The target was a MepB domain containing protein from Micrococcaceae.

Target sequence: MWEQWGLPVVDAVPEPESGEYQAHTLYLAGRRAVFRVAKTTPTKVGQFVTLWQRSVAGPIRPFDMSDGVELFVVQAGVGAGLGMFMFPLAVLAHHGVLSVSGKGGKRAMRVYPPDVETTSAQARRTQAWQCEYFLAPDASAERVRALISA

Starting binder sequence: NNEYDDDDILDFLNVFIDRLKRAIKKGDDSAKTYKRFAGDMEFLREVYKKQTKKSEKVVELFDEVIDKLEKRKGSLKDILKIMEKIRKLLQ

The two are predicted to dock like this:
């Protein structure tokens, strides 16, 4: 997928935690990113992924807008529906996934690839905004550049 | 708002249980390991206490497991048993 999009991965480093979600830091087009692979769970539709930092004191905390991460990349979907969410910093902050000045944010997110059938109004709204940032393997170079530049 | 539901709590708990099982398998019972799991359970207890439908029994089990983790009372296998009990009550 990365090569088809013309996006070489640079300096991929495993994170200390969340290895079960393939957690890495890396660079895409000079932008600092975090990478995850989401997992299906028996609890509900969509896929679950941890997205936290470990504080020195011990508790987990959300990623914050000030952490220096510009892109949040979540591989999601199954089989032919496999693809990549490319979330810009501002998008996750707007939707309350990141903390802003240490306030708010989440320690995990559920992602809904386009082929997932969401039933609740909340899940449908979440899927709708998330899928604006979803890249299928055959996504055009124009769309890829647009998401990365956002 | 950005609040978690009961399914989210269960998803977190399953992640923390799996990580605890890995620590047990590796024999990693260091003070640092207890501290991290204490932080994990404290986070989940606070999320659970914000739910509208919550059980006093589940809160008591969270309090028990956090106390044992903070004071290093009992083995990680003992901790796992309490976490699995919480999971059963949430299912």
């Amino acid at each position: 997928m990365w090569e088809q999009w013309g996006l070489p991965v640079v300096d991929a480093v495993p994170e200390p935690e969340s290895g079960e979600y393939q957690a890495h830091t890396l660079y895409l087009a000079g932008r600092r990113a975090v990478f995850r692979v989401a997992k299906t769970t028996p609890t509900k539709v969509g896929q679950f992924v941890t997205l936290w930092q470990r504080s020195v004191a011990g508790p987990i905390r959300p990623f914050d807008m000030s952490d220096g991460v510009e892109l949040f990349v979540v591989q999601a979907g199954v089989g032919a529906g496999l693809g990549m969410f490319m979330f810009p910093l501002a998008v996750l902050a707007h939707h309350g996934v990141l903390s802003v000045s240490g306030k708010g944010g989440k320690r995990a997110m559920r992602v809904y690839p386009p082929d997932v059938e969401t039933t609740s109004a909340q899940a449908r709204r979440t899927q709708a905004w998330q899928c604006e940032y979803f890249l299928a393997p055959d996504a055009s170079a124009e769309r890829v550049r647009a998401l990365i530049s956002a | 708002n950005n609040e978690y539901d009961d399914d989210d709590i269960l998803d977190f708990l399953n992640v923390f249980i799996d990580r605890l099982k890995r620590a047990i398998k590796k024999g990693d019972d260091s003070a640092k390991t207890y501290k991290r799991f204490a932080g994990d359970m404290e986070f989940l207890r606070e999320v659970y206490k914000k739910q509208t439908k919550k059980s006093e029994k589940v809160v008591e089990l969270f309090d028990e497991v956090i106390d044992k983790l903070e004071k290093r009372k009992g083995s990680l296998k003992d901790i796992l048993k309490i976490m699995e009990k919480i999971r059963k009550l949430l299912q």

All structures and binding effects described here were predicted by computation, and none was measured experimentally.

## Mutant 1: R19Y+F43L

R19Y+F43L was expected to reduce affinity relative to the starting design. In the binder's first helix, R19 had formed a salt bridge with the target's E17, although it lay near the similarly charged R54. Tyrosine gave up that bridge, resting against the target's E17, E20 and W52 and hydrogen-bonding to the S18 backbone. In the second helix, L43 met the target's I60 and R107 as F43 had. Neither swap could be blamed individually, and the starting design was kept.

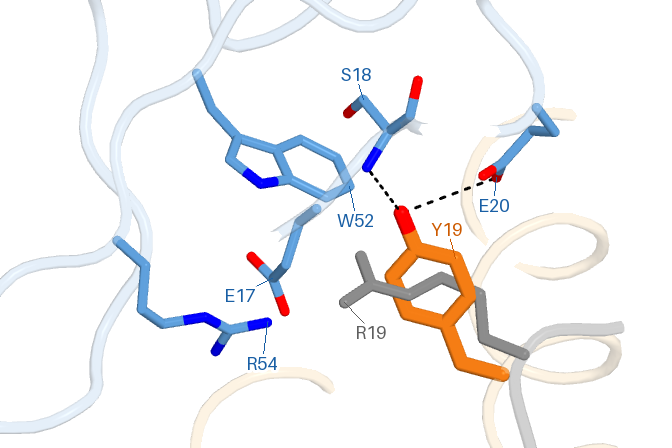
R19Y near the target's E17, S18, E20, W52 and R54, with the old side chain gray, the new one orange and target residues blue. Dashes in these pictures mark polar contacts in a single prediction; a bond that most other predictions lack is treated as absent in the text.

## Mutant 2: D5W+V15A

With D5W+V15A, computed binding went down sharply, and the pair was dropped. D5, in the binder's N-terminal loop, had paired with the target's K44, whereas tryptophan found no lasting partner. In the first helix, alanine retained valine's contact with the target's Y21 but not T50, and the binder's F12 and F16 lost the target's W52. Both the missing charge and the thinner packing may have contributed.

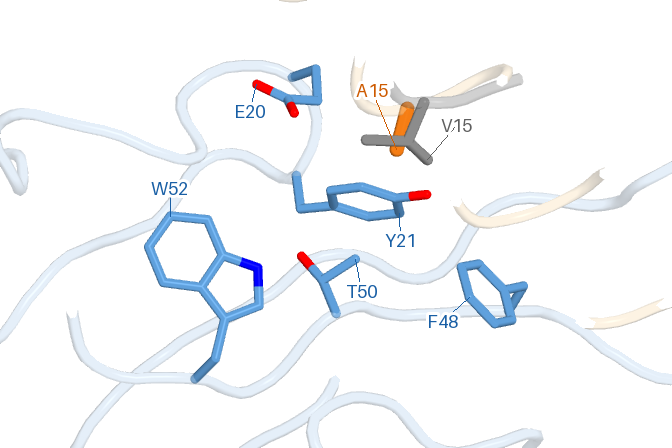
V15A beside the target's Y21, F48, T50 and W52.

## Mutant 3: F16L

F16L was expected to be a weaker binder than the starting design and was not retained. The phenylalanine, in the first helix, had lain against the target's W52, but leucine made no persistent contact with the target. The larger aromatic side chain was probably needed to reach the indole ring.

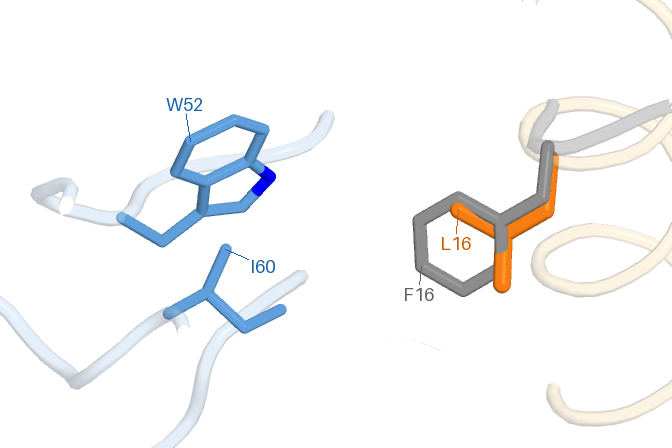
F16L with the target's W52 and I60.

## Mutant 4: Y4T+D40W

Y4T+D40W was expected to reduce affinity greatly, leaving the starting design ahead. The binder's loop residue Y4 had rested on the target's K106 and hydrogen-bonded to the R107 backbone, while D40, in the second helix, had paired with the target's R54. The mutant could not be placed reliably on the target, so its contacts were unknown. Losing the ring, the charge or both could have been responsible.

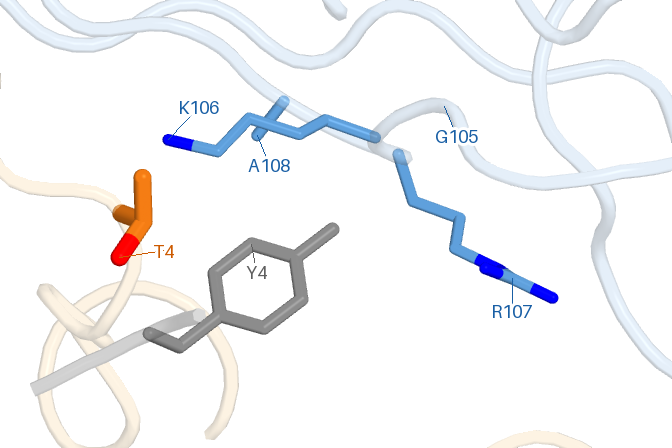
Y4T, superimposed on the earlier design's pose, near the target's K106, R107 and A108.

## Mutant 5: F43I

F43I was expected to enhance affinity and became the best design so far. Isoleucine preserved the second helix's packing against the target's I60 and R107 and added P59, suggesting that its compact, branched shape suited this patch. New hydrogen bonds linked the binder's Y4 to the target's A108 backbone and the binder's D11 to the target's T41, although the binder's K35 lost its contact with the target's A57.

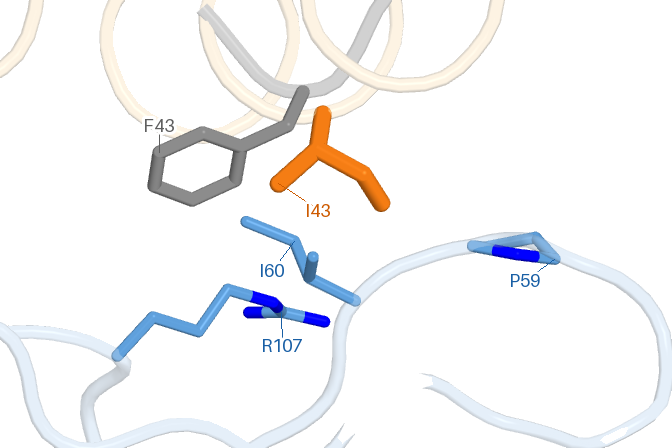
F43I beside the target's P59, I60 and R107.

## Mutant 6: F16L

When F16L was added to the F43I design, computed binding went down steeply. Leucine again failed to hold the target's W52, and the binder's F12 also came away from the target's F48. The agreement across backgrounds strengthened the case for an aromatic residue at position 16, and phenylalanine stayed.

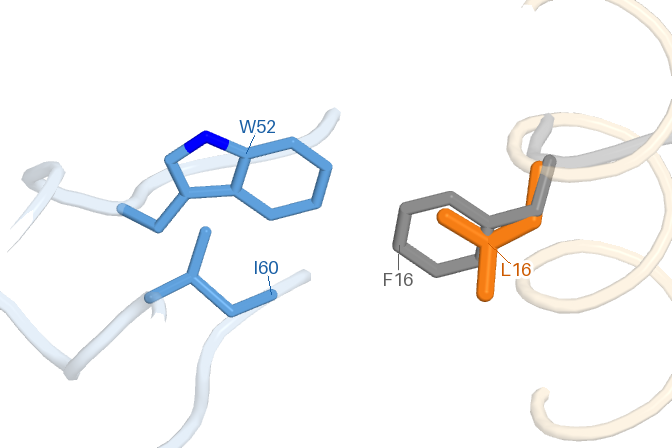
F16L in the F43I background, with the target's W52 and I60.

## Mutant 7: D11K+F12N

D11K+F12N was expected to be a much weaker binder than the F43I design and was discarded. In the first helix, D11 had hydrogen-bonded to the target's T41 and T43 and paired with R110. The binder's F12 had nestled among the target's F48, W52, I60, R107 and A108. No dependable binding arrangement emerged for the mutant. Plausibly, lysine was repelled by the target's R110 and the small, polar asparagine could not fill the hydrophobic site, but these effects were not separated.

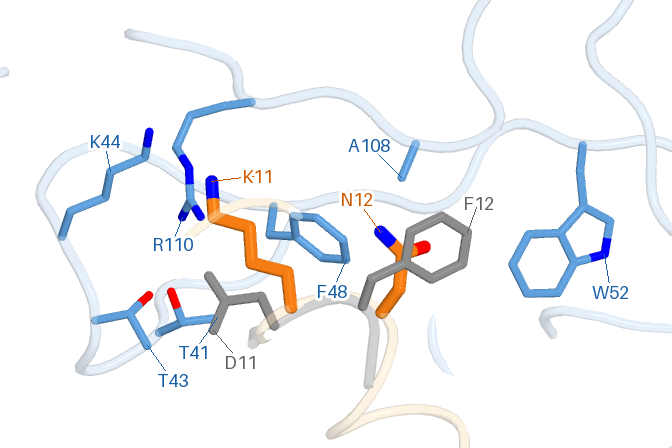
D11K+F12N, overlaid on the earlier design's pose, near the target's T41, T43, F48, W52 and R110.

## Mutant 8: D8E

D8E was expected to reduce affinity, so aspartate was kept. In the F43I design, this first-helix residue had formed salt bridges with the target's K44 and R110. Glutamate paired instead with the target's K106, touched F48, M109 and R110, and hydrogen-bonded to the R110 backbone. Meanwhile, the hydrogen bonds gained by the binder's Y4 and D11 disappeared. The extra methylene apparently moved the charge away from more useful partners.

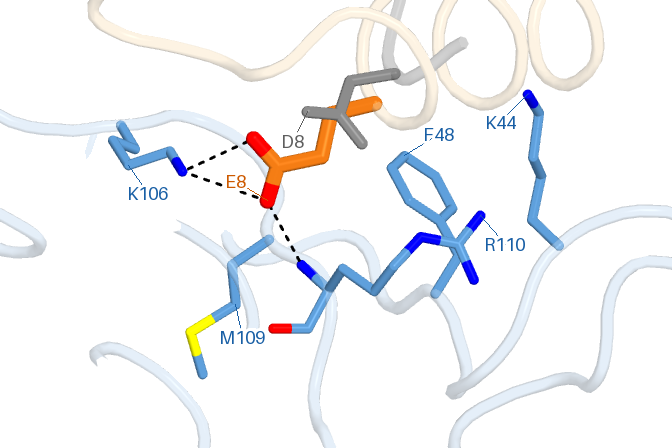
D8E among the target's K44, F48, K106, M109 and R110.

## Mutant 9: D8E+D67E

Computed binding also went down with D8E+D67E, and the F43I design stood. The binder's E8 again exchanged the salt bridges to the target's K44 and R110 for one to K106. Position 67, in the binder's third helix, had no sustained target contact with either side chain. Given the preceding mutant, D8E was the likelier cause.

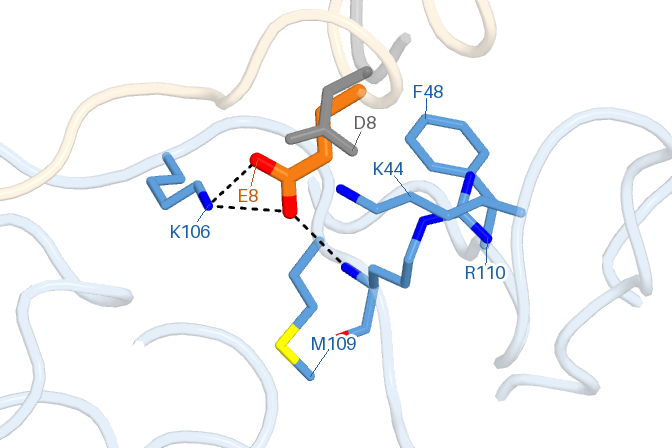
D8E in the double mutant, near the target's K44, K106 and R110.

## Mutant 10: D40E

D40E was expected to reduce affinity substantially and was rejected. The binder's salt bridge to the target's R54 vanished, and the modelled pose shifted, leaving the new glutamate near the target's negatively charged E20. The binder's Y4 also lost its earlier hold on the target's K106, R107 and A108. New contacts from the binder's E3 evidently did not compensate. Side-chain length seemed to matter here as well as charge.

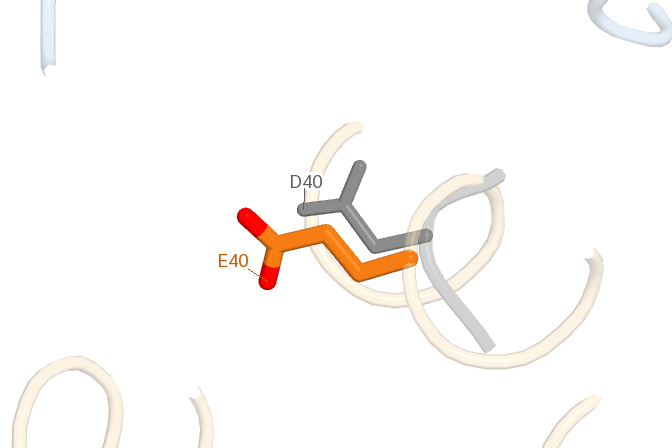
D40E, with the old binder superimposed on the new pose and no target residue close enough to be drawn.

## Mutant 11: L13A+I43W

L13A+I43W was expected to be a far weaker binder, so the F43I design remained. Position 13, in the first helix, had no stable target contact before or after the swap. The binder's W43 touched the target's I60 and R107 but not P59, and the binder's D8 lost its bridge to the target's R110. Tryptophan may have been too bulky, or alanine may have loosened the binder's own fold.

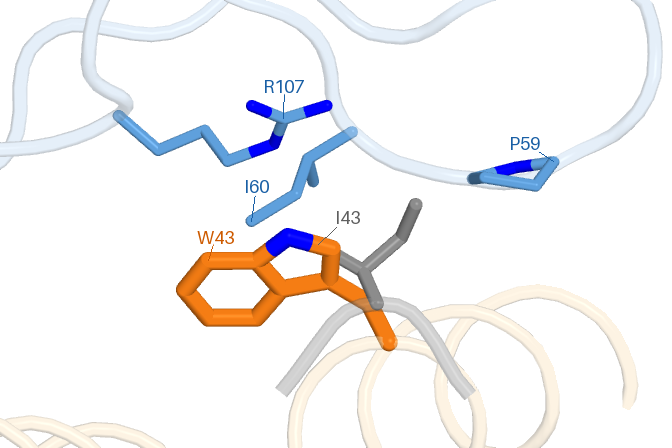
I43W near the target's P59, I60 and R107.

## Mutant 12: D11E

D11E sent computed binding down markedly and was not carried forward. Glutamate still touched the target's T41 and F48, but lacked aspartate's hydrogen bonds to T41 and T43 and its salt bridge to R110. The binder's D7 and L10 also lost the target's T43. This polar network probably required a carboxylate held close to the helix.

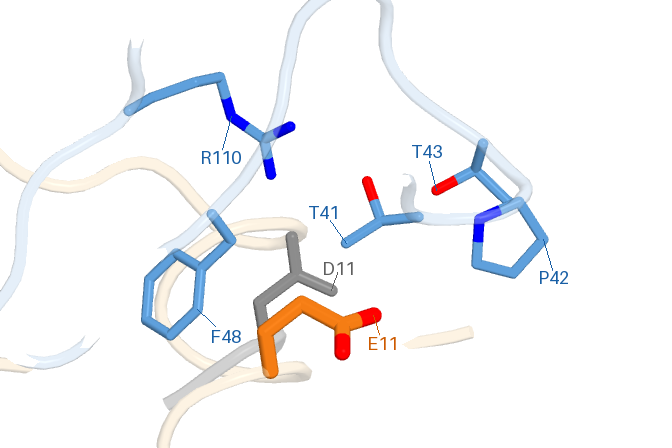
D11E beside the target's T41, T43, F48 and R110.

## Mutant 13: N2Y+R19K

N2Y+R19K was expected to enhance affinity over the F43I design and replaced it as the best design so far. N2, in the binder's N-terminal loop, had only grazed the target's Q122. Tyrosine settled against the target's V97, K106, M109 and T126 and hydrogen-bonded to the R110 backbone, while its own backbone bonded to K106 and the backbone of H95. The binder's K19 kept the bridge to the target's E17 but lost the contacts R19 had made with E20 and W52 in the F43I design. The anchored loop was the more plausible source of the gain, although neither swap was tested alone.

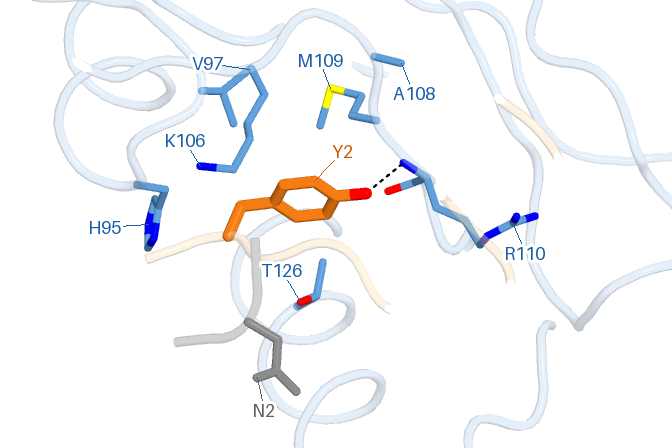
N2Y, with the old binder overlaid on the new pose, among the target's H95, V97, K106, M109, R110 and T126.

## Mutant 14: F12I+I43F

F12I+I43F was expected to be a weaker binder than the best design so far and was set aside. The binder's I12 retained the target's F48 but lost W52, I60 and R107, and the restored F43 touched only the target's R107. The binder's Y2 also lost the target's H95 and M109. Reduced hydrophobic packing was a reasonable explanation, but because a favorable swap was also reversed, the cost of F12I itself remained uncertain.

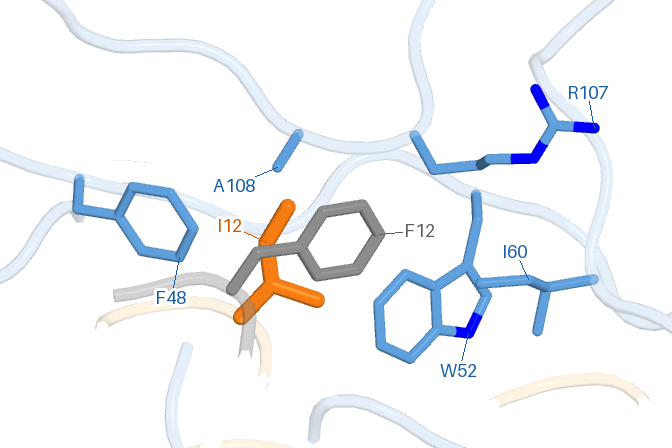
F12I with the target's F48, W52, I60 and R107.

## Mutant 15: R36Q+I43W

With R36Q+I43W, computed binding went down, and the pair was not adopted. In the second helix, glutamine kept R36's packing against the target's R54 while removing the clash of like charges. The binder's W43 met the target's I60 and R107, as isoleucine had. These local contacts did not explain the decline, although the binder's Y2 lost the target's H95 and V97.

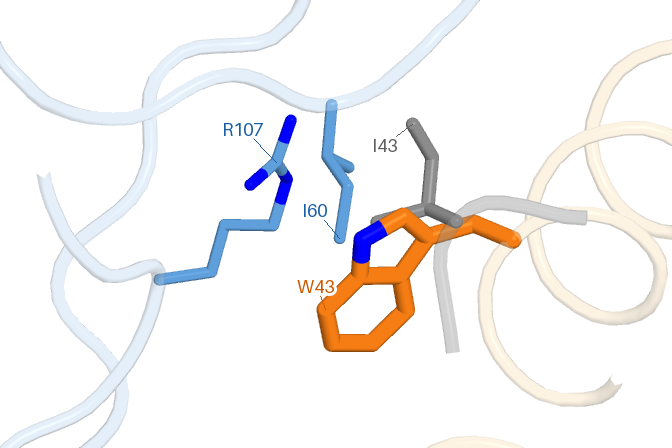
I43W beside the target's I60 and R107.

## The resulting design and the target's preferences

The best design overall carried N2Y+R19K+F43I. It had a confidently modelled interface and was expected to be a stronger binder than the starting design.

Final binder sequence: NYEYDDDDILDFLNVFIDKLKRAIKKGDDSAKTYKRFAGDMEILREVYKKQTKKSEKVVELFDEVIDKLEKRKGSLKDILKIMEKIRKLLQ

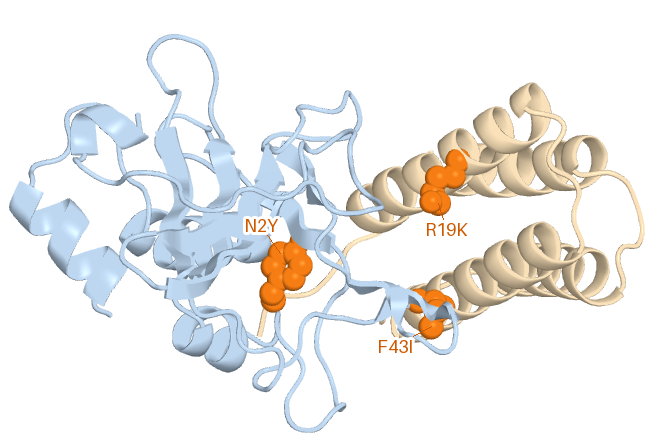
The final complex, with the target pale blue, the binder pale orange and side chains that differ from the start as orange spheres.

The predictions favored a binder whose first helix combined short acidic side chains with aromatic packing. Aspartate was preferred at position 8, facing the target's K44 and R110, and at position 11, facing the target's T41, T43 and R110. Phenylalanine was preferred at position 16, against the target's W52. The binder's F12 and V15 completed the hydrophobic patch, though they were changed only in paired swaps.

In the second helix, the predictions favored aspartate at position 40, opposite the target's R54, and isoleucine at position 43, against the target's I60 and R107. Paired swaps gave more tentative support to tyrosines at binder positions 2 and 4, around the target's K106, and to a positive residue at position 19, near the target's E17. The changes to avoid, on these predictions, were lengthening the aspartates at positions 8, 11 or 40, shrinking the first helix's hydrophobic contact residues, and placing a bulky aromatic side chain at position 43.